# Redesigning a minibinder against a Jannaschia SGNH hydrolase

The target was the SGNH hydrolase-type esterase domain-containing protein from Jannaschia.

Target sequence: MRLLVILLALAACSASGPAREDGMLAIGDSILAWNGDNGIPDVAAARLGLPLRDATVSGARLIEDRPSRTAIGLDIQRQWEANAGRWAWVILDGGGNDLRPVCREDAAIPARDQLIGPDLTGVIPDLIARIRDTGSRAVFVGYYDGAEASPTGFTPCQPHFTVMNERLSRLAARDPGLIFLDAGNVIDPARTDLYDRDLTHPSPEGSRLIGEALAARIAGQ

Starting minibinder: SDEEIIQRVREIFAEFNRHASELNRLSARERLARYQEILREHLDPESDVYRRASRAVRRVADSNNVLAVFFAFIQLIDLFDGDDDDDDDDDDFL

Predicted starting complex, target first:
């Protein structure tokens, strides 16, 4: 009995990181971060009765190479690395801030394909694989369209988000530990009340609807 | 030290992140006051970094998109990397 306890303690110290196990981690950008304690991940965690660590940062990118930006959480891959370990669920989004500078240009296509290409390789699948390798399950929250009342700075990105959402759906279809949540099926662009004043980010009600859909998908597993 | 300043900037980002939607709904005058309040909670008002941060939030307080404050602070922290060029300035937000 004493020898078994010692061996289990040594194995625990050497096997996994500090994170765990009954909880949820959120990584990503402003879509997940919006509305503070009432954001998409907060609503989902509350519905599921799970603790949440929210590492999301508004403005974060999937590809970020500046050390000072990484130090303040603007690198989504580093958000994962700083919190790596076995989680019940990792909620993630990303890529919008990577694409935003080029969405009006032909350069958007190779930039999008670097994130997730037609063969389902790239930065997003690699990050998901690293998360899954810890024994964590993952939910990728896809981007929804901005309110139809007026164009936004992300309107030119929407065709690229549609392509990414299709690819993420196919990626999830081949991995039972990955859910793709198409937030575009939750947020109706005609309902301006689901958007914040900027017609891009979710209002508290928008975050609640997506968070509830997220919780329902997780609970159906 | 640079590490202490980066930690204070991280704390300020966390406050902006936590309150971004609330800040977005304020008038420009109220938003500026809240930005300045957050800065005073984490930075010495007599410091160079406070003066630079205060100038940055004044420049963007009129923006309809509160993410402008995040990009203004990204420009501020890029100085610690020694780069002259910033690919992620305010006009990326359109």
């Amino acid at each position: 009995m004493r020898l078994l306890v010692i061996l289990l303690a040594l194995a625990a110290c050497s096997a996994s990181g500090p994170a765990r196990e009954d909880g949820m981690l959120a990584i990503g950008d402003s879509i997940l971060a919006w509305n503070g304690d009432n954001g998409i991940p907060d609503v989902a965690a509350a519905r599921l009765g799970l603790p949440l660590r929210d590492a999301t940062v508004s403005g974060a990118r999937l590809i970020e190479d500046r050390p000072s930006r990484t130090a303040i959480g603007l690198d989504i891959q580093r958000q994962w690395e700083a919190n790596a370990g076995r989680w019940a669920w990792v909620i993630l989004d990303g890529g919008g801030n990577d694409l935003r500078p080029v969405c009006r240009e032909d350069a958007a296509i190779p930039a999008r394909d670097q994130l997730i290409g037609p063969d389902l390789t790239g930065v997003i699948p690699d990050l998901i694989a690293r998360i899954r390798d810890t024994g964590s399950r993952a939910v990728f929250v896809g981007y929804y369209d901005g309110a139809e009342a007026s164009p936004t700075g992300f309107t030119p990105c929407q065709p690229h988000f549609t392509v990414m959402n299709e690819r993420l759906s196919r990626l999830a279809a081949r991995d039972p530990g990955l859910i793709f949540l198409d937030a575009g099926n939750v947020i109706d662009p005609a309902r301006t009340d689901l958007y914040d004043r900027d017609l891009t980010h979710p209002s508290p009600e928008g975050s609640r609807l997506i968070g509830e859909a997220l919780a329902a998908r997780i609970a159906g597993q | 030290s640079d590490e202490e300043i980066i930690q204070r900037v991280r704390e300020i980002f966390a406050e902006f992140n936590r309150h971004a939607s609330e800040l977005n709904r304020l008038s420009a005058r109220e938003r500026l006051a809240r930005y300045q309040e957050i800065l005073r909670e984490h930075l010495d008002p007599e410091s160079d970094v406070y003066r630079r941060a205060s100038r940055a939030v004044r420049r963007v307080a009129d923006s309809n998109n509160v993410l402008a404050v995040f990009f203004a602070f990204i420009q501020l922290i890029d100085l610690f990397d020694g780069d002259d060029d910033d690919d992620d300035d305010d006009d990326d937000f359109l």

All structures and binding outcomes here were computed, and no affinity measurement backs them.

## Helices 1 and 4 against the target's loops and helices

Round 1 made the binder swaps I77V and D86L, which were predicted to be neutral. Valine, a methyl group shorter than isoleucine, still rested against the target's S68 and I72, while position 86 made no lasting contact in either form. The starting design remained the current lead.

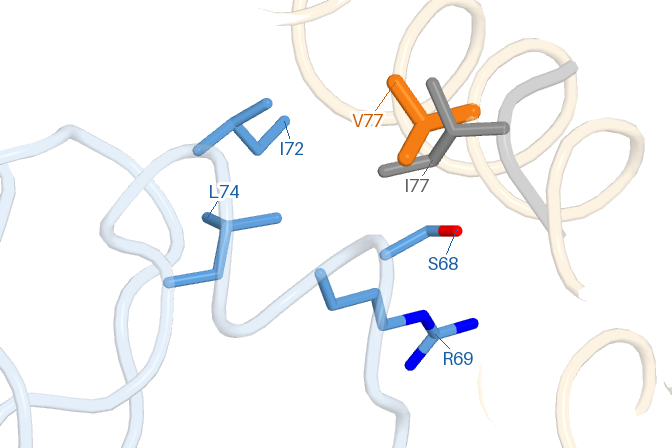
I77V beside target residues S68, R69, I72 and L74, with the old side chain gray, the new one orange and the target's residues blue. These views use one predicted model apiece and draw its polar contacts as dashes; a bond that most other predictions lack is treated as absent in the text.

Round 2 paired F13Y with N24Q and was predicted to improve binding. On helix 1, tyrosine kept phenylalanine's hydrophobic contacts with the target's V57, I72 and L74 and added a hydrogen bond to the backbone of target S58. Q24 lost asparagine's contacts with target D196 but kept a backbone hydrogen bond to target R197, and the binder's F93 settled against target G59. The tyrosine hydroxyl was a plausible source of the gain, though it was not tested alone. Both swaps were carried forward.

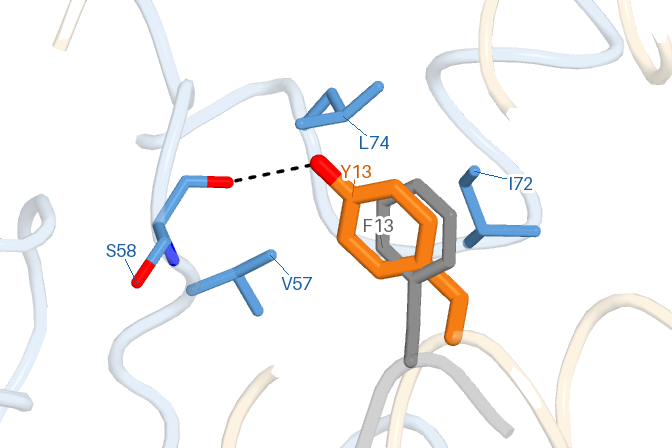
F13Y with target residues V57, S58, I72 and L74.

Round 3 brought Y13T, R25Q and L94G, together predicted to impair binding severely. The variant could not be placed reliably on the target, leaving only the old contacts to interpret. Threonine is probably too short to cover Y13's hydrophobic patch, and glutamine lacks the charge for R25's salt bridge to target D196. Glycine removed the C-terminal leucine side chain, which had lain against target F154. Any of these could have mattered, and none was kept.

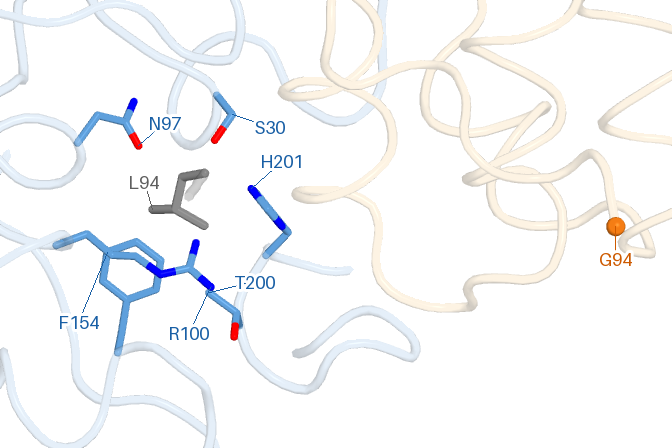
L94G, laid onto the earlier design's pose, with target residues S30, N97, R100, F154, T200 and H201.

In round 4, Y13L, R18K, A68E and D92F were predicted to be harmful. L13 only grazed the target's I72, suggesting that hydrophobicity without the ring's reach was not enough. K18 did not maintain arginine's salt bridge to target D37. In the tail, F92 leaned on target R100 in place of a backbone hydrogen bond, while binder position 68 stayed out of contact. The current lead stood.

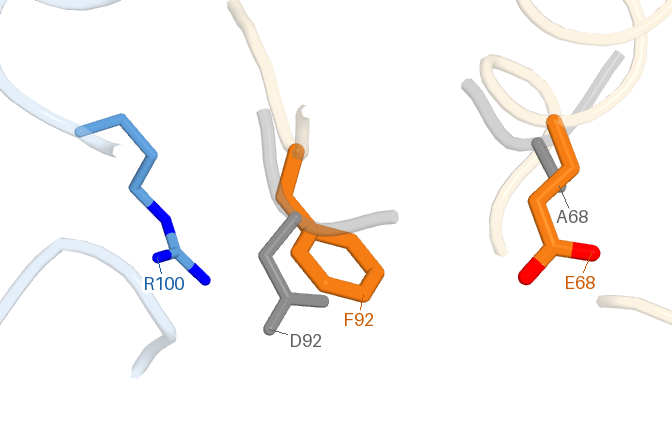
D92F and A68E, with target residue R100.

Round 5 changed helix 1 with R10M, A14N, N17Q and A20E, a set predicted to be strongly deleterious. No trustworthy complex emerged, and the set was dropped. N17 had hydrogen bonded to the target's T56 backbone and to S58, an arrangement that a longer amide might not fit. R10 had bonded to the backbone of target A71, which methionine's side chain cannot do. A20E put a charge where a methyl group had met target W34, whereas A14 had no persistent contact to lose.

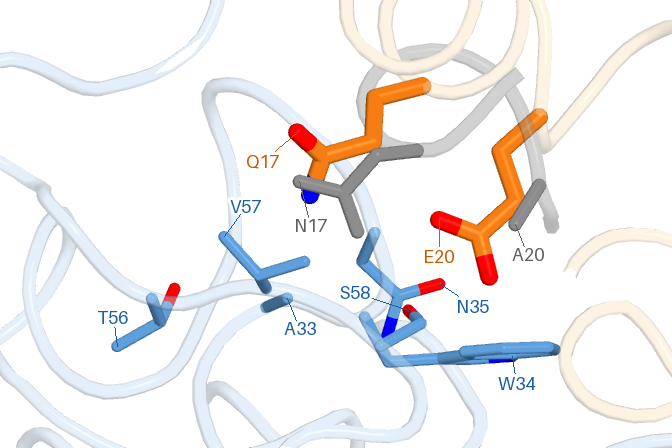
N17Q and A20E, laid onto the earlier design's pose, with target residues A33, W34, N35, T56, V57 and S58.

Round 6 tried D78S, D81S and D92T, and these were predicted to impair binding. On helix 4, D78 had formed salt bridges with the target's R66 and R69, while D81 had sat against target P67 and hydrogen bonded to S68. The short, uncharged serines merely brushed target S68. The binder's D83 took over D81's partners, and T92 traded a backbone bond to target R100 for contact with G153. These rearrangements apparently did not make up for the losses, and the current lead was retained.

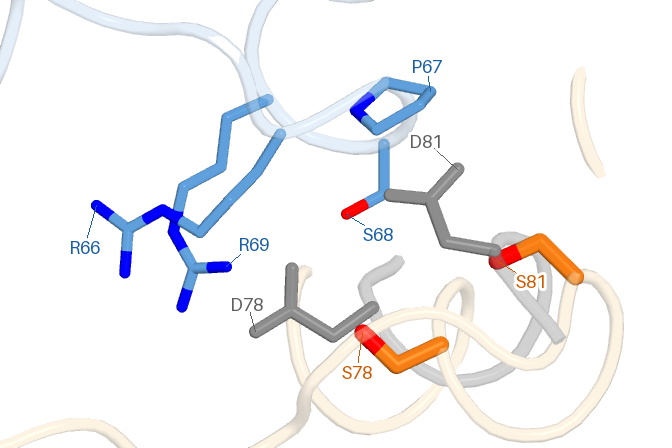
D81S and D78S with target residues R66, P67, S68 and R69.

Round 7 combined E11R, S21A and I77A and was predicted to be beneficial. A21 kept its contact with the target's W34 but left N35. A77 gave up target I72 and gained a backbone hydrogen bond to target S68, while the binder's I6 came to rest against both. In the tail, F93 gained a backbone bond to target H201. The smaller side chains may have let the helices seat more closely; position 11 stayed clear of the target. All three swaps entered the current lead.

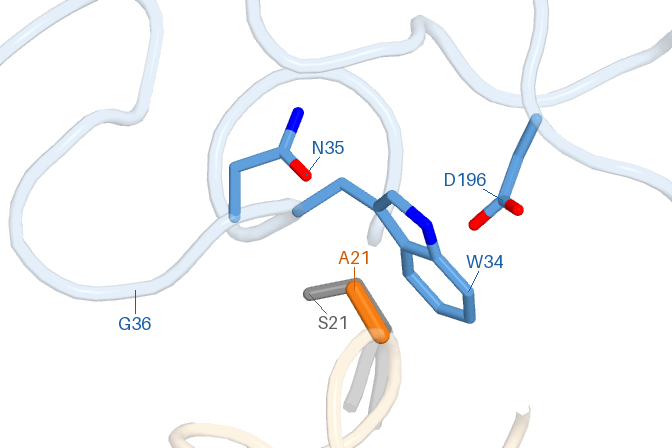
S21A with target residues W34, N35, G36 and D196.

Round 8's Y13E, F80L and F93H were predicted to be very harmful. With no dependable placement of the binder, the cause was uncertain. Glutamate at 13 would bring a charge to the target's hydrophobic V57, I72 and L74, probably at considerable cost. Histidine made position 93 more polar where phenylalanine had lain against target S58 and G59, and F80 had only skimmed target S68. The swaps were discarded.

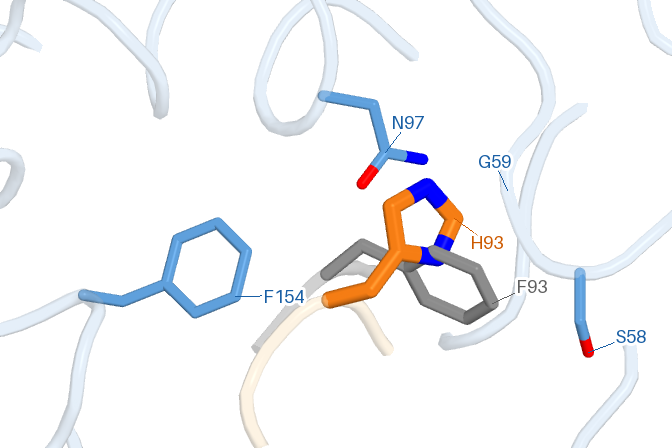
F93H with target residues S58, G59, N97 and F154.

For round 9, Q7V, A21Q, R25V and V66Y were predicted to weaken binding greatly. This complex also could not be modelled with confidence. A21 and V66 had flanked the target's W34 from helices 1 and 4, so enlarging both may have crowded the indole ring. Q7 and R25 had made only glancing contacts in the current lead, which stayed unchanged.

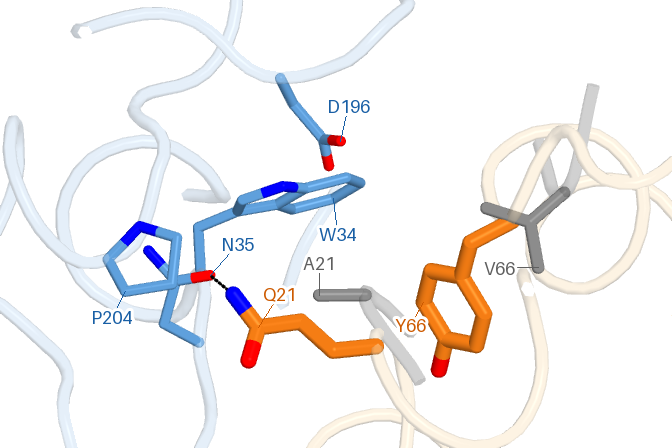
A21Q and V66Y with target residues W34, N35, D196 and P204.

Round 10 introduced R10Y, A77G, D81N and F93Y, with a strongly deleterious predicted effect. No reliable binding arrangement was found. A77 and D81 had both bonded to the target's S68; glycine tends to loosen a helix, and asparagine lacks the charge that makes aspartate a strong hydrogen bond acceptor. The tyrosines placed a bulky ring where R10 had met target I72 and an extra hydroxyl near target S58 and G59. Their effects could not be separated, and none was adopted.

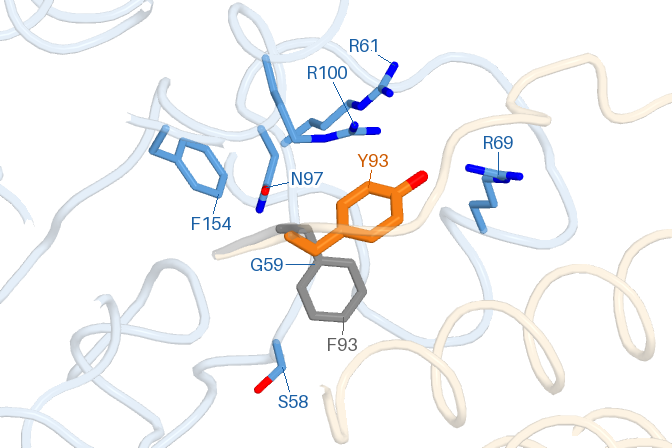
F93Y with target residues S58, G59, R61, R69, N97, R100 and F154.

## The C-terminal tail and the W34 surface

Round 11 made R18G, A20I and L94T and was predicted to impair binding sharply. In the current lead, L94 nestled among the target's D29, I31, G96, Y143 and F154, its backbone hydrogen bonded to target S30, G59 and N97. The smaller, more polar T94 held none of these contacts. I20 still touched target W34, and G18 lost only a faint contact with target G36. The binder also moved on the target, separating its I6 from target S68 and I72. Loss of the leucine anchor seemed the likeliest cause, and the variant was set aside.

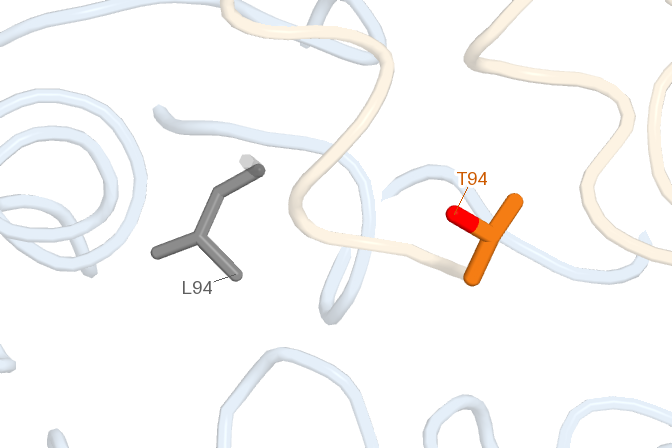
L94T, with the old binder laid onto the new pose and no target residue close enough to be drawn.

In round 12, I6V and L94R were predicted to be highly deleterious. R94 made no sustained contact, as might be expected of a long, charged side chain offered a snug, partly hydrophobic pocket. The binder's D92 also let go of the target's G153 and F154, while the shorter V6 only brushed target S68, A71 and I72. New contacts from R25 to target D196 and from D78 to target R66 evidently did not compensate. Neither swap was kept.

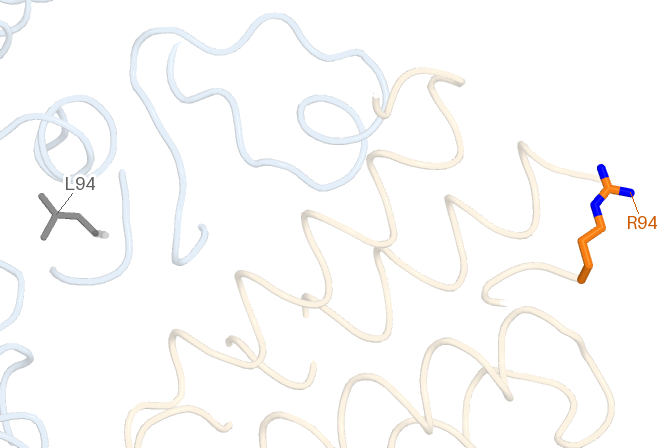
L94R, with the old binder laid onto the new pose and no target residue near enough to show.

Round 13 applied A20L, D91S, D92E and L94K, which were predicted to do major harm to binding. Like arginine, K94 failed to hold the pocket. E92 kept the negative charge but lost the target's G153 and F154, just grazing N97, and S91 lost a slight contact with target R100. L20 still met target W34 and R25 gained contacts, but the binder's I6 left target S68 and I72, and F93 left target S58. The result again pointed to a disengaged tail, and the current lead was unchanged.

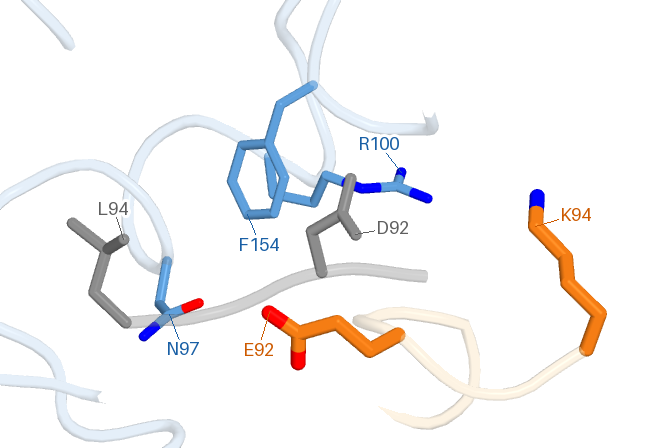
L94K and D92E, with the old binder laid onto the new pose, alongside target residues N97, R100 and F154.

Round 14 joined A14L, L67F, D88E and F93L and was predicted to be helpful. L14 reached the target's V57, which alanine had not, extending the hydrophobic contact beside the binder's Y13. F67 kept target W34 and H201 and added S58. L93 lost phenylalanine's backbone bond to target H201 and made only light contacts, while E88 just reached target R61. Elsewhere, R25 regained its salt bridge to target D196 and I6 slipped off target S68. Fuller packing at 14 and 67 may have outweighed the losses, and all four swaps were carried forward.

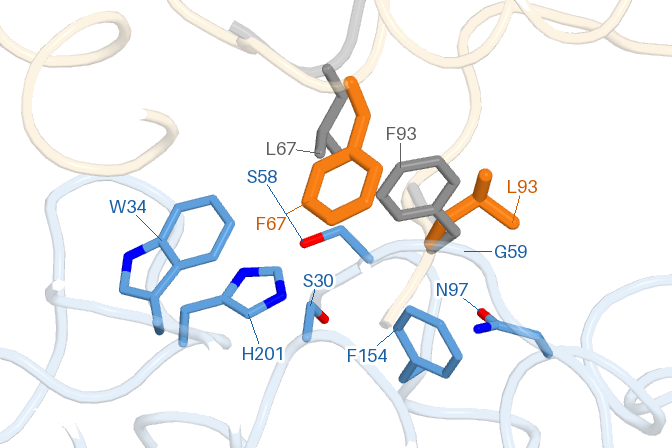
F93L and L67F with target residues S30, W34, S58, G59, N97, F154 and H201.

## Helix contacts from D196 to I72 on the target

Round 15 tested Q24T, F67L, I74D and D92K, a combination predicted to be severely harmful. The binder changed position, and L67 met the target's F154 instead of W34, S58 and H201. T24 touched target D198 but lost glutamine's hydrogen bonds to it and to D196. D74 scarcely reached target R69 and L74, where isoleucine had fitted closely, and K92 lost target G153 and F154. Since leucine at 67 had served in earlier leads, the other swaps were likelier causes, perhaps especially the charge at 74. The current lead held.

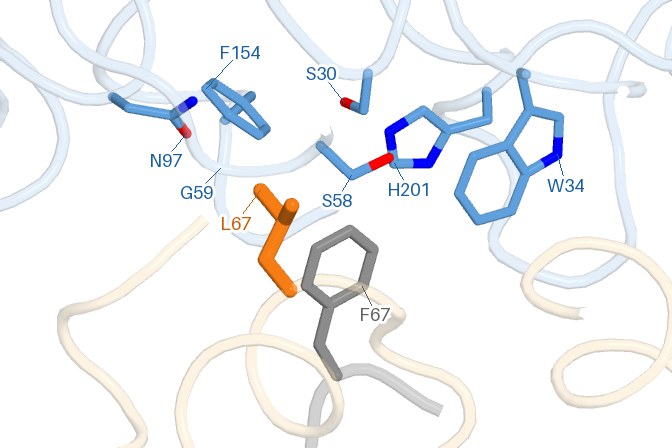
F67L with target residues S30, W34, S58, G59, N97, F154 and H201.

Round 16 made I6L and N64D, and these were predicted to be harmless. L6 touched the target's S68 and A71 as well as I72, while binder position 64 made no regular contact before or after. The broader contact brought no clear predicted advantage, so neither swap was carried forward.

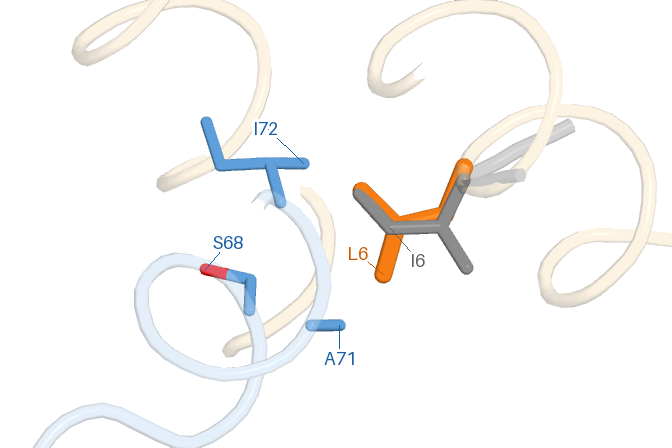
I6L with target residues S68, A71 and I72.

## What the target wants from a binder

The best design came from round 14 and carried E11R, F13Y, A14L, S21A, N24Q, L67F, I77A, D88E and F93L. It was predicted to bind far better than the start, with a confidently modelled interface.

Final minibinder: SDEEIIQRVRRIYLEFNRHAAELQRLSARERLARYQEILREHLDPESDVYRRASRAVRRVADSNNVFAVFFAFIQLADLFDGDDDDDEDDDDLL

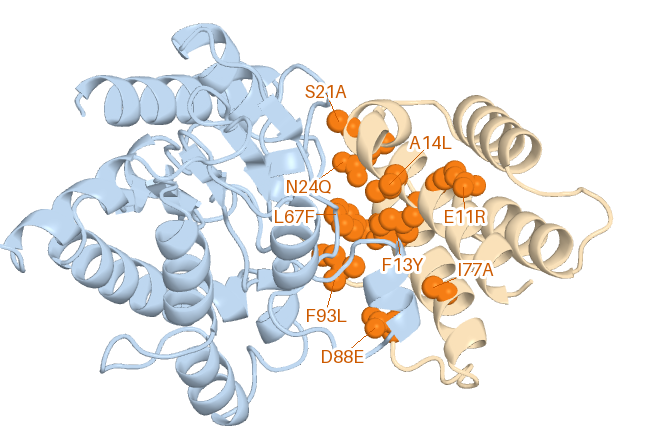
The whole final complex, with the target pale blue, the binder pale orange and the side chains that differ from the start as orange spheres.

Because swaps always came in groups, the preferences at single positions are inferences. On helix 1, the predictions favor an aromatic ring at 13, preferably tyrosine, covering the target's V57, I72 and L74 and bonding to the S58 backbone. They favor leucine beside it at 14, isoleucine or leucine at 6, and asparagine at 17 for target T56 and S58. Around target W34, they favor small residues at binder positions 20, 21 and 66, with phenylalanine at 67. Q24 and R25 supply polar and positive partners for target D196.

On helix 4, the predictions favor hydrophobic F70 and I74, alanine at 77, and aspartates at 78 and 81 facing the target's R66, S68 and R69. In the tail, they favor aspartate at 92 and a terminal leucine in the pocket lined by target I31, Y143 and F154.

They argue against losing the ring at binder position 13, adding bulk around target W34, neutralizing the helix 4 aspartates or putting a charge at binder position 74. Most consistently, they disfavor small, polar or charged replacements for L94: every variant that gave up this leucine was predicted to bind far worse.